# Satisfying a greasy groove with charged edges: a minibinder against an SseB-like protein

The chemical problem here is a mixed surface. The target is a type III secretion system SseB-like protein from Actinomycetes, and the site offers exposed strand edges, a good deal of hydrophobic and aromatic surface (M15, W38, F39, V46, F49), and charged residues of both signs scattered around it (E21, E47, R48, E50, E83). A binder has to bury grease without stranding charge, and it has to pair with the strands too. Everything below is computed: the structures are models, and each better-or-worse call comes from a prediction model's scoring of the interface, not from an assay.

Target sequence: MTSAARPDLSSVMTMIDPSWEPSEDGELPPLEAVVGGWFVDRHGDVERFEPNPAYQPSRPGSPTDPVDAAVGLVVHGKLDAGELVAVMRHAVFAVAVDENRDAVVAPAPDGVPSLLVATAPAHQQRVDVAGWIGLTFDHLAAILPAEDVDVLLNPGAPASVRVDAGALKQAR

The starting binder is a 71-residue minibinder with a short N-terminal helix, one strand and two longer helices.

Starting binder sequence: SAQFRVARENGYKVIRLTFEQLEELFEDFLEEVQRIFEELGLDFEALREFLEELFDEFIEALEERAERARR

The two are predicted to dock like this:
Amino acid sequence: MTSAARPDLSSVMTMIDPSWEPSEDGELPPLEAVVGGWFVDRHGDVERFEPNPAYQPSRPGSPTDPVDAAVGLVVHGKLDAGELVAVMRHAVFAVAVDENRDAVVAPAPDGVPSLLVATAPAHQQRVDVAGWIGLTFDHLAAILPAEDVDVLLNPGAPASVRVDAGALKQAR
Amino acid sequence: SAQFRVARENGYKVIRLTFEQLEELFEDFLEEVQRIFEELGLDFEALREFLEELFDEFIEALEERAERARR
Repeated sequence: MTSAARPDLSSVMTMIDPSWEPSEDGELPPLEAVVGGWFVDRHGDVERFEPNPAYQPSRPGSPTDPVDAAVGLVVHGKLDAGELVAVMRHAVFAVAVDENRDAVVAPAPDGVPSLLVATAPAHQQRVDVAGWIGLTFDHLAAILPAEDVDVLLNPGAPASVRVDAGALKQAR
Repeated sequence: SAQFRVARENGYKVIRLTFEQLEELFEDFLEEVQRIFEELGLDFEALREFLEELFDEFIEALEERAERARR
């Protein structure tokens, strides 16, 4: 007897690079086209996205993860800040730190002091800092300084956006 | 589901795969990389171990969530 929950527990929802198309019905993508996956529980709630280390983006600028994809939509006016934060709630981030492991605060392109945050390792290499620490969304929102310091996602990337600290704290 | 919608709006497909299918994809991937290394006369063993470790970490992260959901 198969339990009602078992098929959901034996599978993942996967995000597949847009350049891949099946040549036949039911053809599976190659591993390098799989961006990563989510486990979805029996209530439809989405678990944290796990990036696939073998993923090879099909073209320069292809999103590295769902938050990077959402930033791209925001930049093109297709997604608002609340929707971006909703996507961020289920992700892990890297925050830039200095030699003392304190979070780096730097001006965003519009001058607003911001933490420098990468959504995937590929975005860390554009930023000249001593190191990075990994944080969940809740930890990121908790470490924001009491003073008005925002979050700059993927500094220097083609898709980069500053997210208001108040929006992050309210979404906790 | 917001993540699924965002992915689809960017042109990504969102497809359900089993753990067995993911492992099959990894085996196919290893076979292809091995073929390339053999064509170049290069030893594949060290790279295979590295790739297996990376993939095991990916699968383990997904399995931890599945185990929690079973409770």

## Helix 1 and the binder's strand

Consider K13→E, which was predicted to leave binding about the same. K13 sits on the binder's strand, where its backbone paired with the target's I16 while its side chain formed a salt bridge with the target's E21 and a hydrogen bond to the backbone of W20. E13 kept the backbone pairing but lost both side-chain interactions. A likely reading is that the strand pairing mattered more here than the charge at the tip. The starting design remained the current lead.

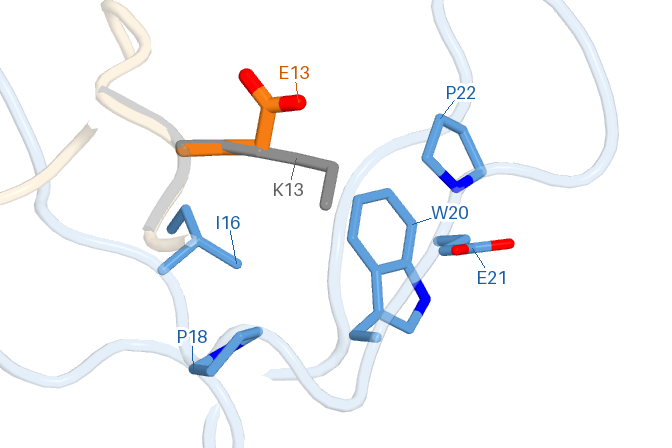
Close-up of K13→E, with the old side chain in gray, the new one in orange and the target's residues, including I16, W20 and E21, in blue. In every panel, a dashed line is a polar contact in that particular model; only those that persist from model to model count as bonds in the text.

Once Q3→F was introduced, the predicted interaction between binder and target strengthened by a large margin. On helix 1, Q3 had hydrogen-bonded to the target's W38 and rested against W38, P66 and V87. F3 gave up the hydrogen bond and instead nestled among M15, W38, V46, F49, P66 and H90. The probable reason is that a large aromatic ring suits this hydrophobic, aromatic-rich pocket better than a polar amide does. This variant became the current lead, so everything from here on carries F3.

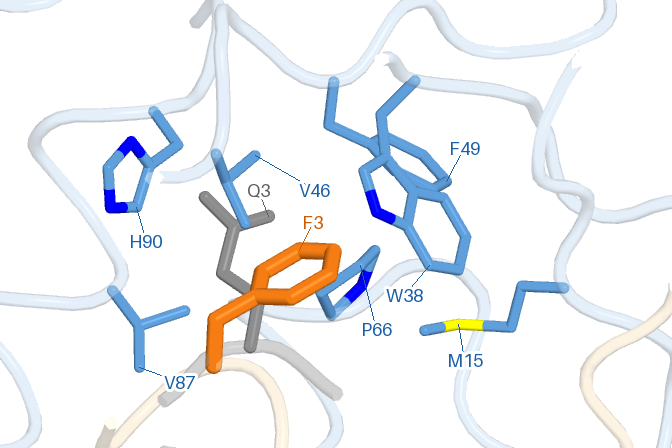
Close-up of Q3→F, with the target's M15, W38, V46, F49, P66, V87 and H90.

Swapping in R16→P was predicted to leave the binder a weaker binder of the target. R16 is on the strand, and in the current lead its side chain lay against the target's S11 and M13. P16 made only glancing contact with S11, V12 and M13. The short proline ring probably couldn't replace the reach of arginine, and proline is generally a poor fit in a strand anyway. The lead stayed as it was.

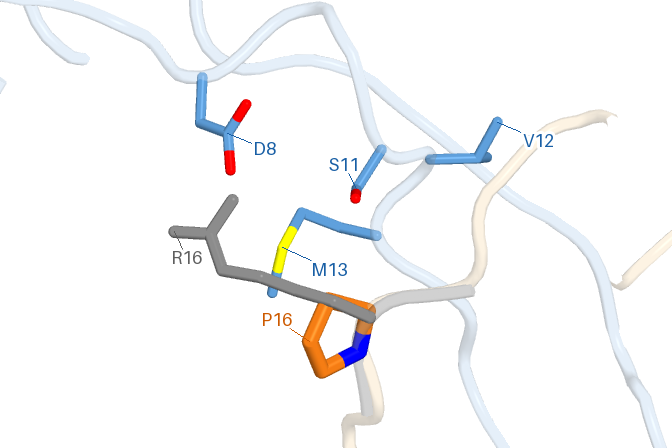
Close-up of R16→P, with the target's D8, S11, V12 and M13.

If we introduced N10→K, what we saw was looser predicted binding. N10, near the end of helix 1, had packed against the target's A69. K10 left that spot and only grazed P18, G61 and P63. Elsewhere, F3 lost its contact with H90, and R5 lost its hydrogen bond to the backbone of K78. I'd infer that a long, charged side chain found no partner among those small and nonpolar residues. N10 was retained.

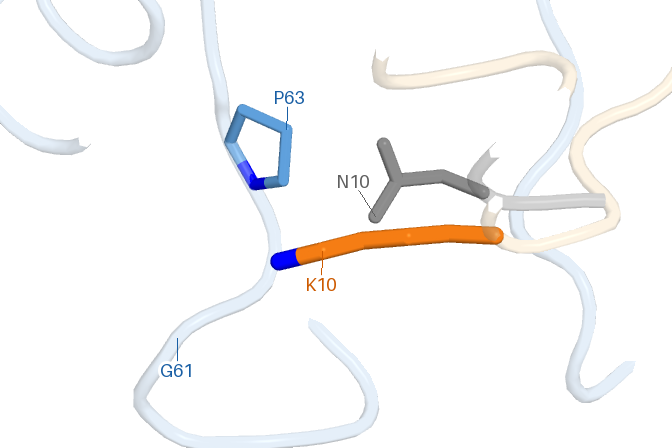
Close-up of N10→K, with the old binder laid onto the new pose and the target's G61 and P63 drawn.

## Helix 3, then helix 1 again

F58→L/A69→Q/R70→Q rendered the binder less potent at binding the target, according to the prediction. All three positions are on helix 3. F58 had packed against the target's E50, P51, N52 and P53, and L58 kept no lasting contact with any of them. Q69 held on to E47, adding a hydrogen bond to it and contact with F39, while Q70 still rested on L9, as R70 had. The smaller, non-aromatic side chain at 58 is a plausible culprit, but the three substitutions came together, so the loss can't be pinned on any one of them. None was carried forward.

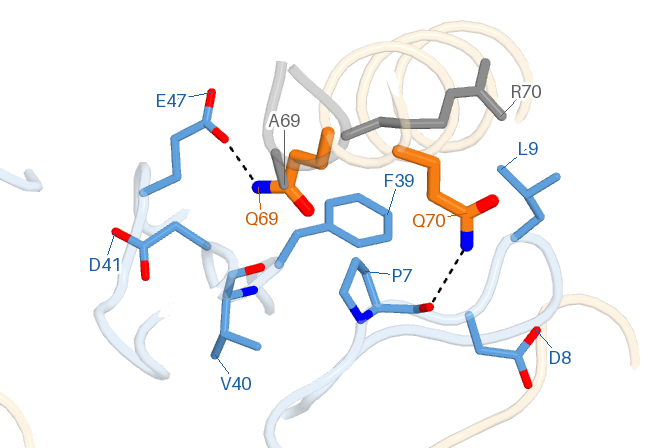
Close-up of A69→Q and R70→Q, with the target's P7, D8, L9, F39, V40, D41 and E47.

Consider E9→K, which was predicted to worsen binding badly. E9 is on helix 1, where it touched the target's L73. K9 still touched L73 and even gained a hydrogen bond to the backbone of K78, but R5 lost its own bond to that same backbone. Further away, the salt bridge between the binder's R65 and the target's E47 disappeared. Contacts alone don't account for so large a drop; putting a positive charge close to the target's K78 may have contributed. E9 stayed.

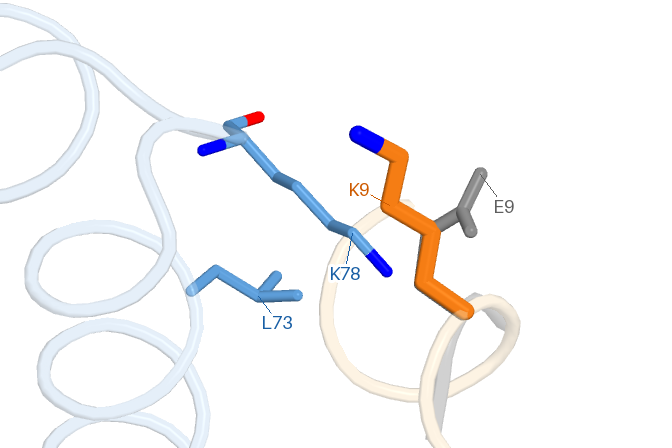
Close-up of E9→K, with the target's L73 and K78.

## Position 19, on helix 2

Once F19→T was introduced, the predicted interaction weakened by a large margin. F19 had been packed between the target's V12 and F39. T19 lost both and only brushed S10. The natural inference is that threonine is too small and too polar to fill a space that phenylalanine had occupied. The current lead was unchanged.

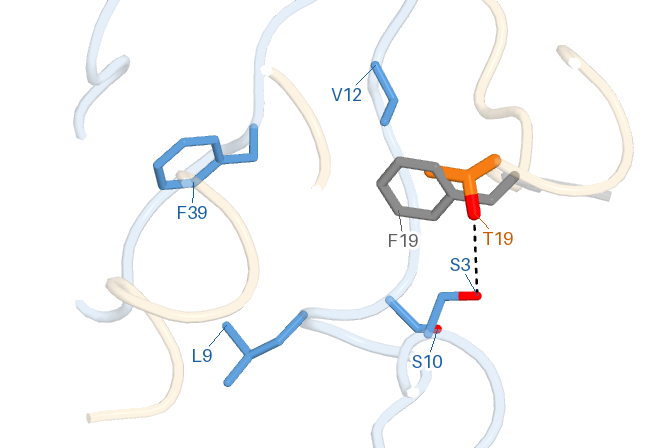
Close-up of F19→T, with the target's S3, L9, S10, V12 and F39.

Swapping in F19→L was also predicted to leave the binder a far weaker binder of the target. This is a useful companion to the previous variant, because leucine is hydrophobic. L19 kept its contact with the target's V12, and it picked up S10 as well, including a backbone-to-backbone hydrogen bond. What it lost was F39. So grease alone didn't seem to be enough, and the bulk or aromaticity of phenylalanine probably mattered. F19 was kept.

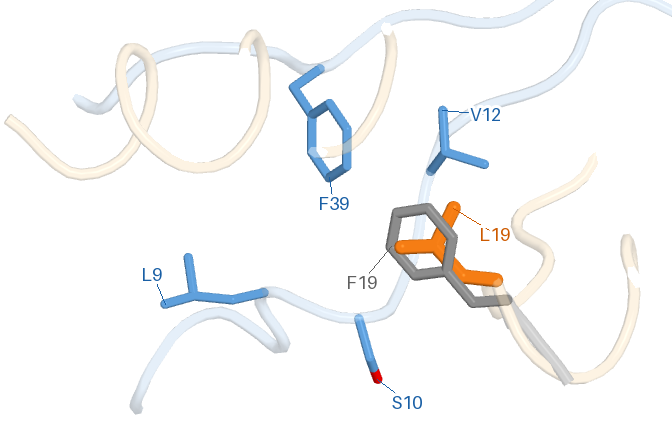
Close-up of F19→L, with the target's L9, S10, V12 and F39.

## The loop at 12 and the face of helix 3

If we introduced Y12→I, what we saw was steady predicted binding. Y12 sits in the loop between helix 1 and the strand, and it had packed against the target's M15, P18, V35 and A69. I12 made only light contact with M15, A69 and L73. Around it, F3 gained V87 but lost V46 and F49. The site apparently tolerated a smaller hydrophobic residue, though the contacts don't say why the thinner packing cost nothing. As there was no gain, the lead kept Y12.

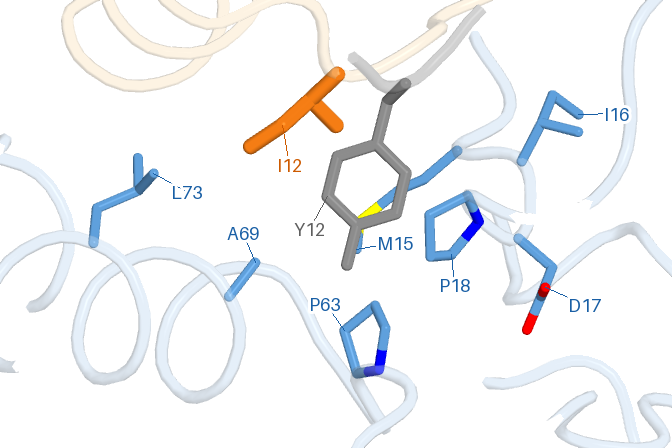
Close-up of Y12→I, with the target's M15, I16, D17, P18, P63, A69 and L73.

A61→M rendered the binder much less potent at binding the target, again by prediction. A61 is on helix 3 against the target's E50, and M61 packed on the same residue. The local contact therefore explains nothing. Some contacts elsewhere did slip, including R65 with F39 and A66 with L9, and one possible reason is that the bulkier side chain crowded a tight stretch of helix. A61 was retained.

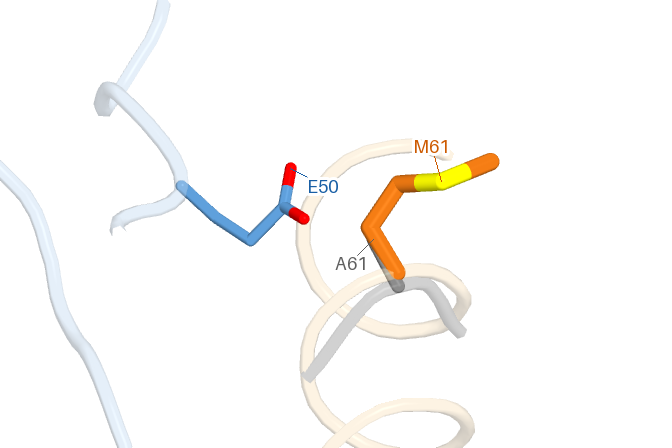
Close-up of A61→M, with the target's E50.

Consider R65→M, which was predicted to improve binding. Also on helix 3, R65 had formed salt bridges with the target's E47 and E50 while sitting close to the like-charged R48. M65 gave up both salt bridges but still packed on F39, R48 and E50. My inference is that an uncharged, flexible, hydrophobic side chain suited this mixed patch better than a charge with both friends and an enemy nearby. This variant became the current lead, now carrying F3 and M65.

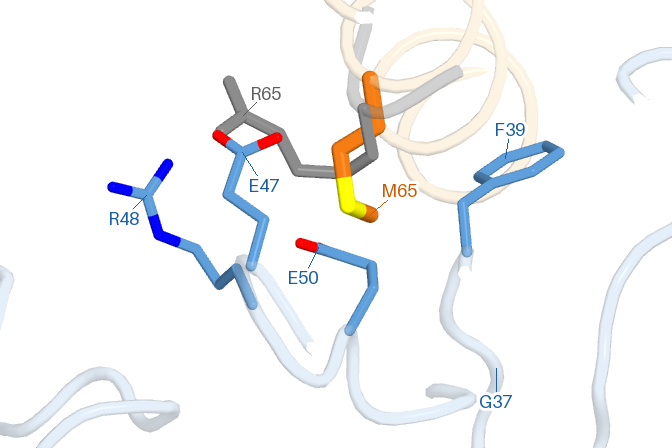
Close-up of R65→M, with the target's G37, F39, E47, R48 and E50.

## Aromatic anchors and combined edits

Once F4→E was introduced, the predicted interaction weakened by a large margin. F4, next to F3 on helix 1, had packed on the target's W38 and V46. E4 lost V46 and made only slight contact with M13 and W38. A negative charge most likely paid a price for sitting against hydrophobic surface without a positive partner. F4 stayed in the lead.

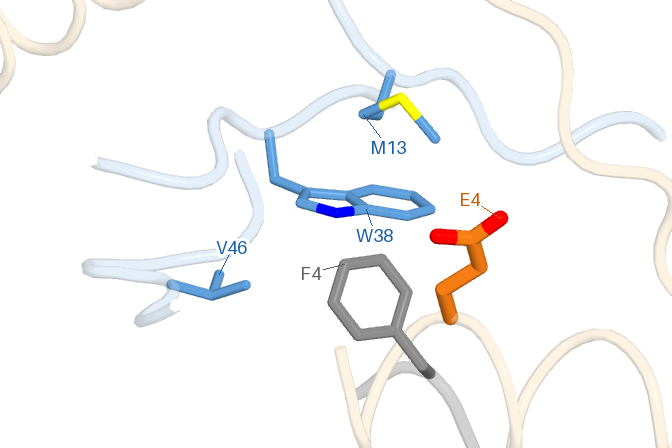
Close-up of F4→E, with the target's M13, W38 and V46.

Swapping in F3→Q/I15→L/M65→E was predicted to leave the binder a far weaker binder of the target. Q3 restored the original residue and lost M15, F49 and P66, keeping W38 and H90 and regaining V87. On the strand, L15 reproduced the contacts of I15. On helix 3, E65 lost F39 and sat near the target's E50, which has the same charge. Losing the aromatic at 3 fits the earlier gain from Q3→F, but this variant doesn't separate it from the new charge at 65. The lead was unchanged.

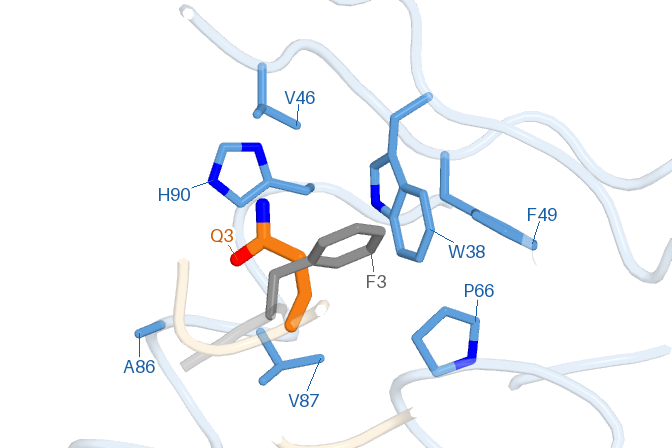
Close-up of F3→Q, with the target's W38, V46, F49, P66, A86, V87 and H90.

If we introduced Y12→F/E32→R/A66→Q, what we saw was tighter predicted binding. In the loop, F12 kept the contacts Y12 had with the target's M15, P18 and V35 and added P63. On helix 2, the binder's E32 had touched nothing lasting, whereas R32 formed a salt bridge with the target's own E32. On helix 3, Q66 stayed against F39 and swapped its packing on L9 for a hydrogen bond to that residue's backbone. Opposite charges pairing at 32 is an attractive explanation, but the credit belongs to the group until the substitutions are tested apart. All three joined F3 and M65 in the current lead.

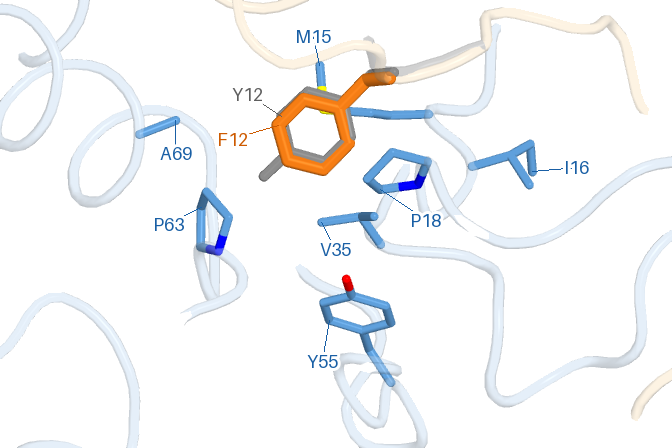
Close-up of Y12→F, with the target's M15, I16, P18, V35, Y55, P63 and A69.

## The strand pairing and the helix 2 surface

L17→I rendered the binder neither more nor less potent at binding the target, as predicted. L17 is on the strand, paired backbone to backbone with the target's V12 and packed on T14. I17 kept both and added P29. The two side chains are similar in size and greasiness, which probably explains the tie. L17 remained.

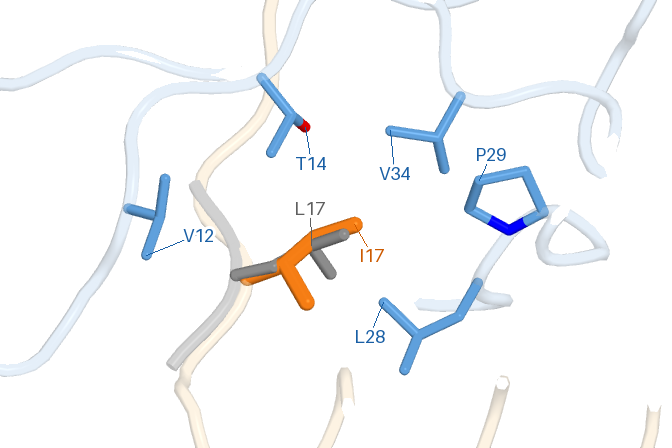
Close-up of L17→I, with the target's V12, T14, L28, P29 and V34.

Consider Q21→S/F29→Y/M65→I, which was predicted to leave binding about the same. On helix 2, S21 had a weaker hold on the target's L28 than Q21, while Y29 kept L31 and added E32 and A54. On helix 3, I65 preserved the contacts of M65 and added E47. Small gains and losses may have cancelled, but the combination can't show that. The lead stood.

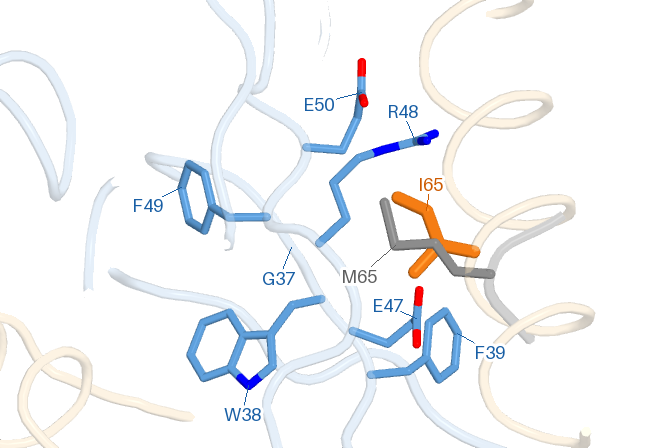
Close-up of M65→I, with the target's G37, W38, F39, E47, R48, F49 and E50.

Once K13→I/L17→N/F26→Y was introduced, the predicted interaction weakened. I13 kept its backbone pairing with the target's I16 but lost the salt bridge to E21 and the side-chain hydrogen bonds to the backbones of P18 and W20. N17 kept its pairing with V12 and gained a hydrogen bond to T14, and Y26 still packed on L31. The lost polar partners at 13 are a reasonable suspect, but K13→E had cost nothing in the starting design, so blame stays shared. None of the three was kept.

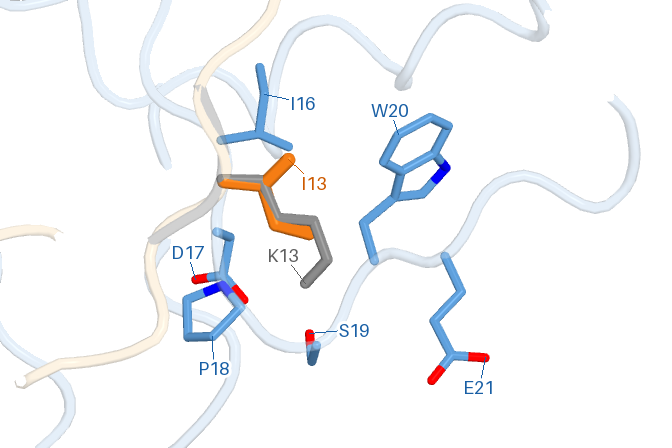
Close-up of K13→I, with the target's I16, D17, P18, S19, W20 and E21.

The best design overall was therefore the one carrying Q3→F, Y12→F, E32→R, R65→M and A66→Q, predicted to be far better than the start.

Final binder sequence: SAFFRVARENGFKVIRLTFEQLEELFEDFLERVQRIFEELGLDFEALREFLEELFDEFIEALEEMQERARR

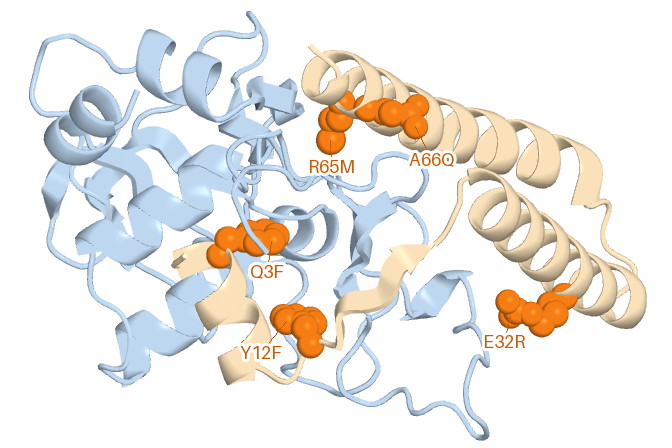
The whole final complex, with the target in pale blue, the binder in pale orange and the side chains that differ from the start as orange spheres.

## What this target wants from a binder

The predictions favor aromatic anchors above all. Put phenylalanine at 3 and 4, against the target's W38 and V46, and at 19, against V12 and F39. Glutamate at 4 was costly, as were both threonine and leucine at 19. Glutamine at 3 lost out to phenylalanine directly, and again as part of a group.

At 65, favor an uncharged hydrophobic side chain: methionine beat arginine, isoleucine held level within a group, and glutamate appeared only in a losing one. Keep 61 small, 9 negative, and N10 and R16 as they are, since the single changes tried there all lost. Position 12 looks forgiving among tyrosine, isoleucine and phenylalanine.

Along the strand, preserve the backbone pairing with V12, T14 and I16. Leucine and isoleucine were interchangeable at 17, and 13 tolerated a reversed charge in the starting design; isoleucine at 13 and asparagine at 17 are doubtful, having been tried only together. Arginine at 32 and glutamine at 66 look promising, and F58 looks worth keeping, but each of those rests on combined edits. Above all, avoid placing charge against the hydrophobic pocket, or beside a like charge on the target, without a good partner.